The starting design was a 126-residue nanobody with no reliably modelled way of sitting on its target, a HicB family antitoxin from a Lactobacillaceae type II toxin-antitoxin system. Every structure and binding outcome here was predicted by computer, and none came from an assay.

Target sequence: MKQDIVTYPVILTEYNDELGHYYVVTSPNIKGLVTDGETITEALFNVKDAIATMLIGIKYPKVQDPRKWRLEKDQQTSWVTVNMTK

Starting nanobody: QVQLQESGGGLVQAGGSLRLSCAASGSSGGFPGMGWYRQAPGKEREFVAGIKNDGRTYYADSVKGRFTISRDNAKNTVYLQMNSLKPEDTAVYYCAVFNGFSWRAFRRDFGGNIYWGQGTQVTVSS

Predicted structure:
Amino acid sequence: MKQDIVTYPVILTEYNDELGHYYVVTSPNIKGLVTDGETITEALFNVKDAIATMLIGIKYPKVQDPRKWRLEKDQQTSWVTVNMTK
Amino acid sequence: QVQLQESGGGLVQAGGSLRLSCAASGSSGGFPGMGWYRQAPGKEREFVAGIKNDGRTYYADSVKGRFTISRDNAKNTVYLQMNSLKPEDTAVYYCAVFNGFSWRAFRRDFGGNIYWGQGTQVTVSS
């Protein structure tokens, strides 16, 4: 069995508003990707599942360099490793 | 290239039931999140219900206990069973799918992450 593991950079944006305290995960590298969680750990866990679902049956996007992204003050980057192996 | 086809709307008397369906196509994979929004005349579009690919569900407070969302992952189809309908449920109901699941993102619209259907009218008469 050949492993199929991909790693993508994402942006976590922190929110504290009428919906509570939470983090939203997006990525310029993966158009349309969005999920959230009440903690960074939960948000990153949820985004792995979202990425895995999105990549089924398509050509994987080229990995971008997140150091080139412009971040707002409430944002940070993280790398997310997704196991596509089936 | 994502295409959404809603069905099941119509006219129903208060206390009645309707079942909405939405089939998604144009992607070889599935969608992590699927859901329903509605928009009544003169009001903003609001979240109704959402469901993740793992089956977890979320509901707006106004529909809890009356509406049930479900999905068939093999068919990329989401359903909304609407029971005990009230006149205030009258709206255009929109199917939504996106490349993730975030009911908070649905409510705040974090941009470009949602594919919308054209909508189906639900009218509840008293």

Numbering runs sequentially along each chain rather than by an antibody scheme. Each design was built on the incumbent, the best so far, and compared with it.

The first design was Ser102Gly in CDR3, where the serine had no defined partner. The way I see it, this was a non-event for predicted binding. The complex stayed unresolved, and the starting design remained the incumbent.

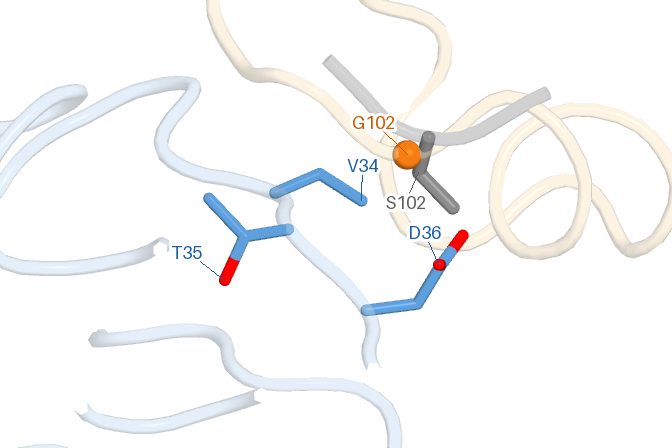
Ser102Gly beside target Val34, Thr35 and Asp36, with the old side chain gray, the new one orange and target residues blue. Each close-up shows one of several predicted models, with close polar atoms joined by dashes; some don't hold up in repeat predictions, and the text doesn't count them.

Next, Gly29Lys in CDR1 was paired with Ser102Asp, neither original residue having assignable contacts. With these two, the binder was predicted to grip worse. No dependable arrangement emerged to implicate either new charge.

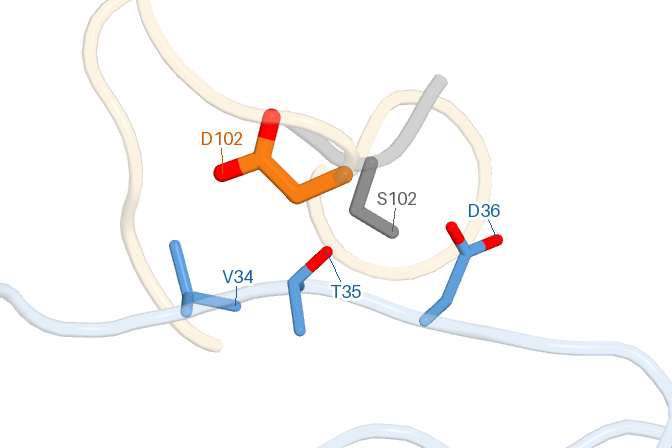
Ser102Asp with target Val34, Thr35 and Asp36.

Phe101His put a smaller, polar ring in place of a CDR3 phenylalanine with no known partner. This variant's computed binding was weaker than the incumbent's. There was still no settled interface to explain why.

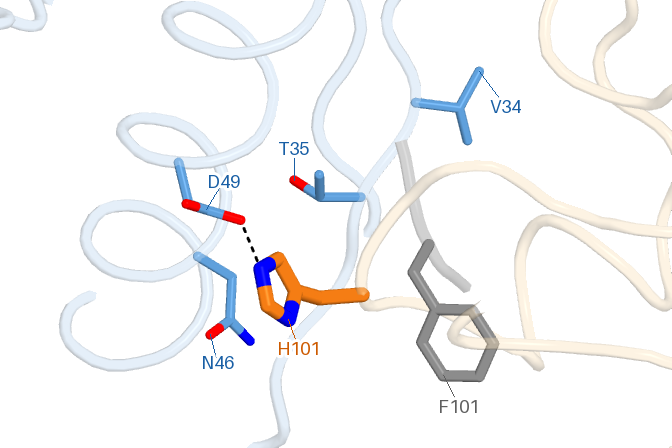
Phe101His with target Val34, Thr35, Asn46 and Asp49.

Arg108Ile removed a positive charge from CDR3, at another residue not yet placed against the target. Predicted binding was flat. The docking remained uncertain, so this said little about the arginine's role.

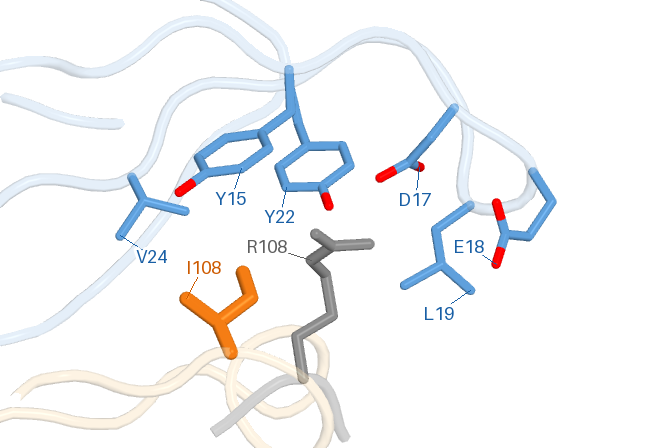
Arg108Ile with target Tyr15, Asp17, Glu18, Leu19, Tyr22 and Val24.

Arg104Gln neutralized a different CDR3 arginine, also without established contacts. Against the incumbent, the variant was expected to bind more weakly. The charge may have mattered, though no trustworthy structure showed it.

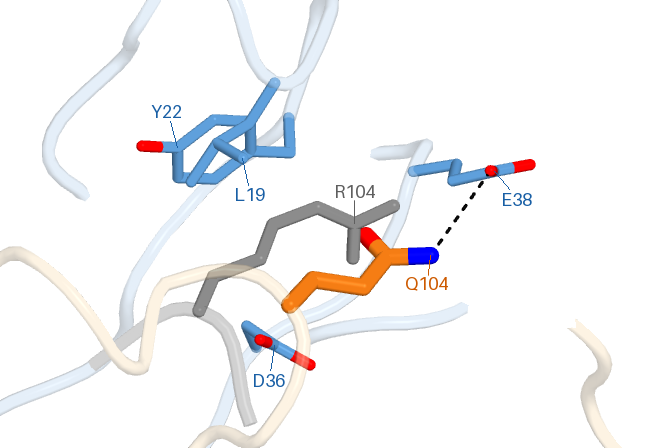
Arg104Gln with target Leu19, Tyr22, Asp36 and Glu38.

Asn99Thr exchanged a CDR3 amide, its partners unknown, for a branched hydroxyl side chain. The modelled consequence for complex formation was a loss. The binder again found no clear seat, leaving the cause open.

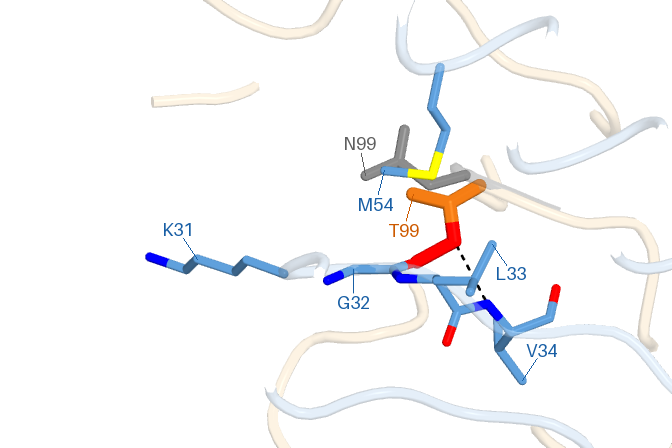
Asn99Thr with target Lys31, Gly32, Leu33, Val34 and Met54.

Asn113Gly removed a side chain with no defined contacts late in CDR3. I read the prediction as essentially no change in binding. The placement stayed ambiguous, and the substitution was not kept.

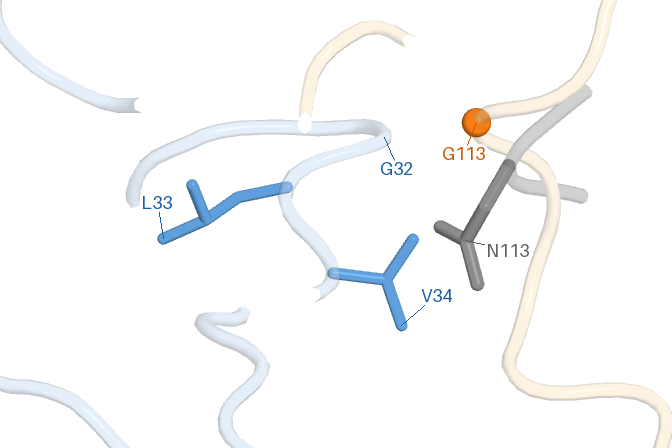
Asn113Gly with target Gly32, Leu33 and Val34.

Gly100Ile and Arg104His came together, at two CDR3 positions still lacking known partners. With them, the binder's modelled grip was worse. That echoed the earlier loss on replacing Arg104, but the isoleucine could equally have contributed, and no firm structure separated them.

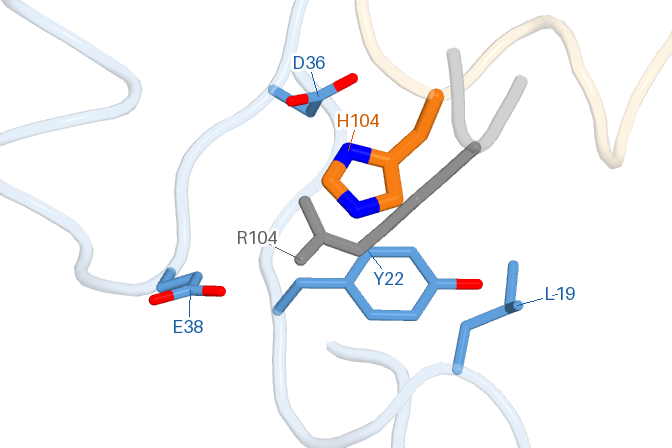
Arg104His with target Leu19, Tyr22, Asp36 and Glu38.

The next design combined Ser102Gly, Arg107Phe and Asn113Leu, all at CDR3 residues without assignable contacts. Its predicted binding was stronger, and it became the incumbent. A defined interface now appeared: the Gly102 backbone hydrogen-bonded to Thr35 in a target strand, while Phe107 grazed target Leu19 and Leu113 grazed target Gly32. Since Ser102Gly alone had made no difference, one or both hydrophobic substitutions probably helped, perhaps in concert with the glycine.

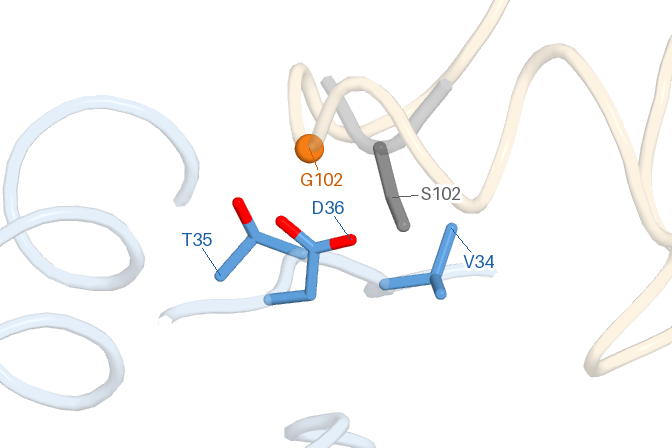
Ser102Gly with target Val34, Thr35 and Asp36.

Gly29Ser, Lys52Thr and Arg104Gly followed. Gly29 had brushed target Thr53 and Ile56, and Lys52 in CDR2 had no consistent contact. Arg104 had formed salt bridges with target Asp36 and Glu38, packed against Leu19, Tyr22 and Asp36, and hydrogen-bonded to the Leu19 backbone and, through its own backbone, to Asp36. Predicted binding was sharply down, and the defined interface vanished. Losing so well connected an arginine was the likeliest cause, though it was not isolated.

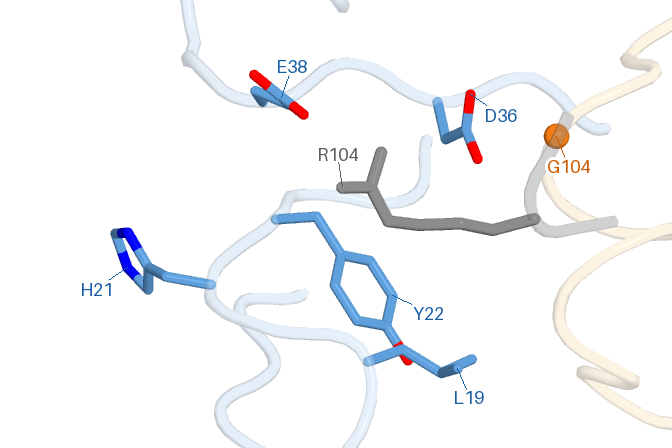
Arg104Gly with target Leu19, His21, Tyr22, Asp36 and Glu38.

Gly100Thr added a side chain where glycine had only skimmed target Val34 and Ala50. This variant was computed to bind tighter and took over as incumbent. Thr100 packed against Val34 and hydrogen-bonded to its backbone. Threonine offers both a methyl and a hydroxyl, which plausibly suited a spot where a hydrophobic side chain adjoined an available peptide group.

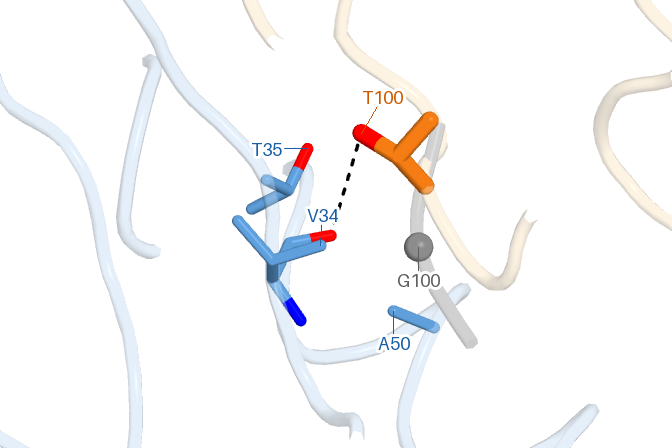
Gly100Thr with target Val34, Thr35 and Ala50.

Phe110Ile replaced a CDR3 ring that had rested on target Tyr15, Tyr22 and Val24. The predicted consequence was a large loss, and the binder no longer docked convincingly. Hydrophobicity alone was evidently insufficient: a short, branched side chain probably could not cover these strand residues as the flat ring had.

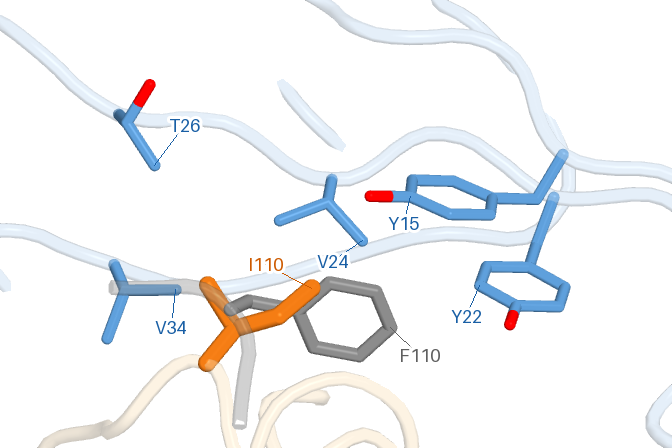
Phe110Ile with target Tyr15, Tyr22, Val24, Thr26 and Val34.

Gly33Ala in CDR1 was then combined with Phe101His. Gly33 had no persistent target contact, while Phe101 had leaned on Asp49 and Ala50 of the target's helix. To my eye, the prediction was a large gain for binding, and this became the incumbent. His101 packed against target Asn46 and Asp49, and its backbone hydrogen-bonded to Thr35. Leu113 gained a backbone-to-backbone hydrogen bond with target Gly32, although Thr100 lost its packing on Val34.

Histidine may have suited those polar helix residues better, and Ala33, still not in steady contact, may have stabilized the binder's loops. Because Phe101His alone had hurt the starting design, any benefit from it apparently depended on Ala33 or the intervening substitutions.

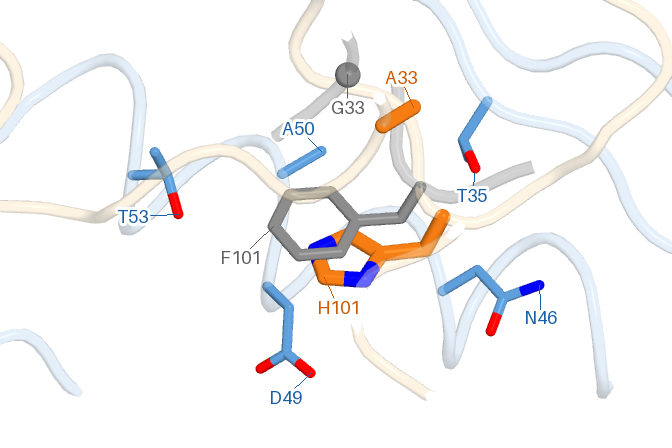
Phe101His and Gly33Ala, with target Thr35, Asn46, Asp49, Ala50 and Thr53.

Ala105Lys and Phe110Met altered a residue that had just reached target Asp36 and the ring that now covered target Tyr15, Tyr22, Val24 and Val34. With this pair, the binder was predicted to grip far worse, and its placement became uncertain. As with isoleucine, a nonaromatic residue at 110 seemed a poor substitute, though the lysine may have shared the blame.

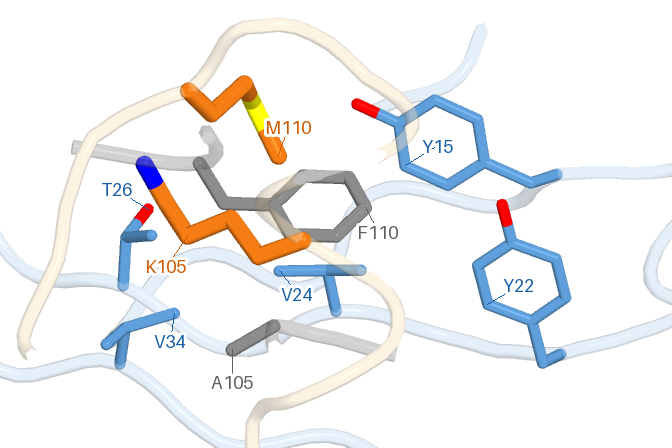
Phe110Met and Ala105Lys, with target Tyr15, Tyr22, Val24, Thr26 and Val34.

Gly30Asn and Arg104Ile changed a CDR1 glycine lightly touching target Thr53 and the arginine bridging target Asp36 and Glu38. This variant's modelled binding was far weaker than the incumbent's. Asn30 made no lasting contact. Ile104 kept the packing and the backbone bond to Asp36, but lost both salt bridges and the bond to Leu19. Binder Asn99 also let go of the target helix, and new contacts from His101 to target Asp49 and Arg108 to target Leu19 did not compensate. Packing at 104 seemed insufficient without the charged tip.

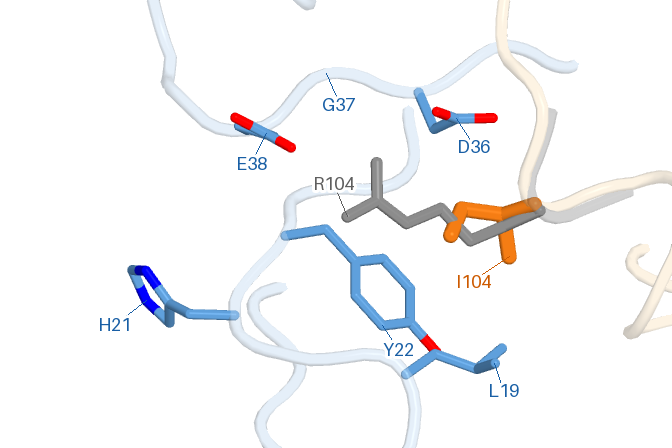
Arg104Ile with target Leu19, His21, Tyr22, Asp36, Gly37 and Glu38.

Asn99Gln, Phe107Trp and Arg108Phe were introduced together. Asn99 had hydrogen-bonded to the backbone of target Ala50 and packed against Ala50, Thr53 and Met54. Phe107 had rested on target Leu19, and Arg108 had formed salt bridges with target Asp17 and Glu18. Computed binding fell steeply. Gln99 retained only Thr53, Trp107 merely grazed Leu19, and Phe108 brushed Tyr15, Asp17 and Tyr22. His101 lost its bond to target Thr35, and Leu113 its packing on target Gly32. Poorer fit and lost charge pairing probably both counted.

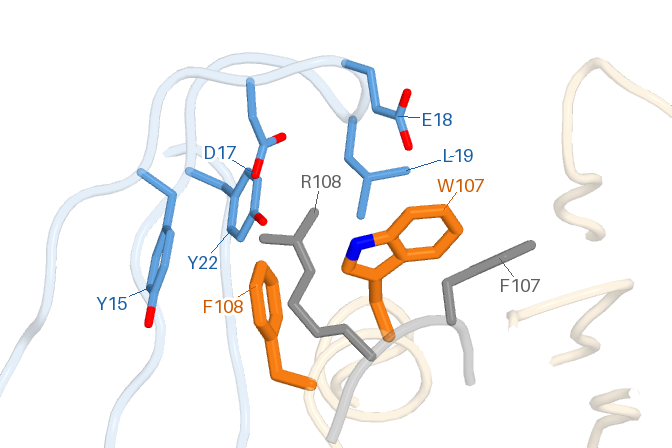
Arg108Phe and Phe107Trp, with target Tyr15, Asp17, Glu18, Leu19 and Tyr22.

Trp103Tyr, Arg104His and Ala105Asn rewrote three consecutive residues. Trp103 had packed on target Leu19 and bonded through its backbone to Asp36, Arg104 had held its two salt bridges, and Ala105 had skimmed Asp36. Relative to the incumbent, the variant was expected to bind much more weakly. Tyr103 kept only the backbone bond, Asn105 grazed target Val34, and Asn99 lost its hold on target Ala50 and Thr53. His104 still packed and hydrogen-bonded to Asp36, but made no salt bridge. Shorter and mostly neutral, histidine presumably could not serve both acids.

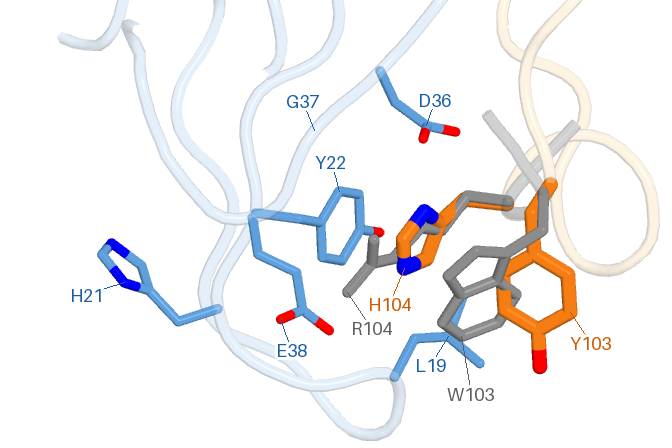
Arg104His and Trp103Tyr, with target Leu19, His21, Tyr22, Asp36, Gly37 and Glu38.

His101Tyr, Arg104Trp and Arg108Met replaced the histidine lying against target Asn46 and Asp49 and both salt-bridging arginines. The modelled effect on complex formation was a heavy loss, with no credible docking left. Removing two positive charges from an acidic surface was a plausible cause, although the bulkier rings might also have fitted badly.

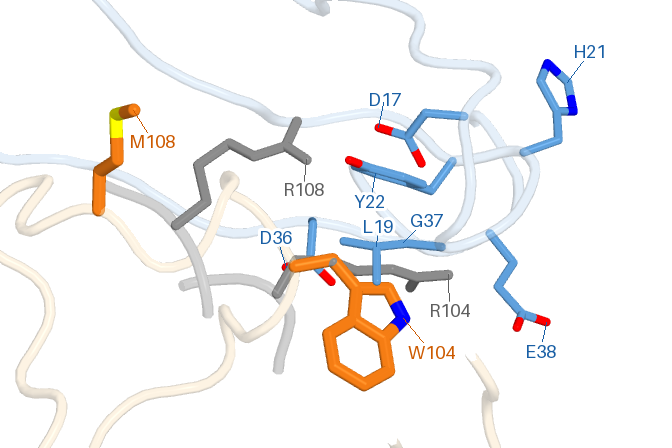
Arg104Trp and Arg108Met, with target Asp17, Leu19, His21, Tyr22, Asp36, Gly37 and Glu38.

His101Asn and Trp103Gly shrank the side chains that had packed against the target's helix and its Leu19, respectively. As I read it, this was a large loss for predicted binding. Asn101 hydrogen-bonded to target Thr35 and the Asn46 backbone but gave up the packing, and Gly103 kept only its backbone bond to Asp36. Arg108 picked up contact with Leu19, while Asn99 lost target Ala50 and Thr53. The new hydrogen bonds apparently could not repay the loss of two rings.

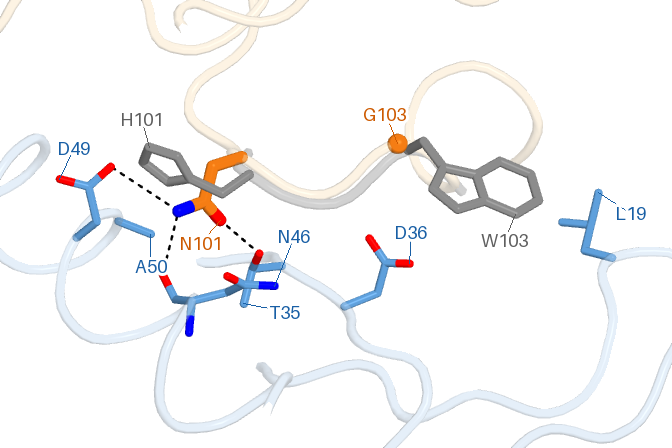
His101Asn and Trp103Gly, with target Leu19, Thr35, Asp36, Asn46, Asp49 and Ala50.

The best design overall therefore carried Gly33Ala, Gly100Thr, Phe101His, Ser102Gly, Arg107Phe and Asn113Leu. It was predicted to bind far better than the start, though its interface was modelled with only moderate confidence.

Final nanobody: QVQLQESGGGLVQAGGSLRLSCAASGSSGGFPAMGWYRQAPGKEREFVAGIKNDGRTYYADSVKGRFTISRDNAKNTVYLQMNSLKPEDTAVYYCAVFNTHGWRAFFRDFGGLIYWGQGTQVTVSS

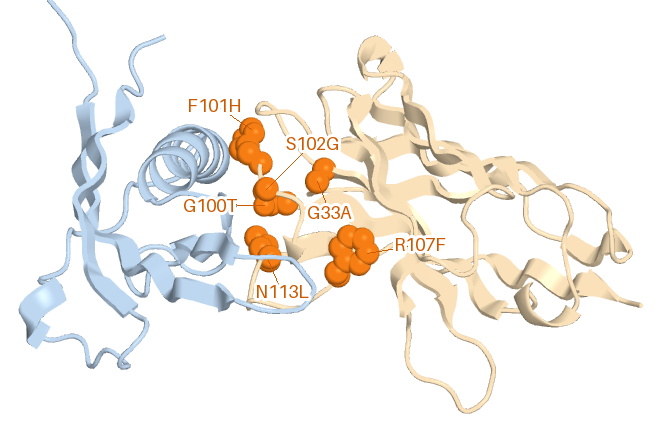
The whole final complex, with the target pale blue, the binder pale orange and side chains that differ from the start as orange spheres.

The predictions favored a CDR3 running along target Val34 to Asp36, with a small hydrogen-bonding threonine at 100 and backbone bonds from positions 101 to 104, including a glycine at 102. They favored arginine at 104 for target Asp36 and Glu38 and, less certainly, at 108 for Asp17 and Glu18. Aromatic residues did the broad packing: Phe110 on target Tyr15, Tyr22, Val24 and Val34, and Trp103 and Phe107 on Leu19. The target's helix was met by polar Asn99 and His101, the latter favored in company with Ala33, while Leu113 lay against target Gly32 and Met54.

The predictions argued against replacing Arg104, exchanging Phe110 for a nonaromatic residue, shrinking Trp103 or disturbing Asn99, whose helix contacts dwindled in several weaker designs. Much of that evidence came from combined substitutions, so the clearest single-position lessons were to have threonine rather than glycine at 100 and to keep the ring at 110.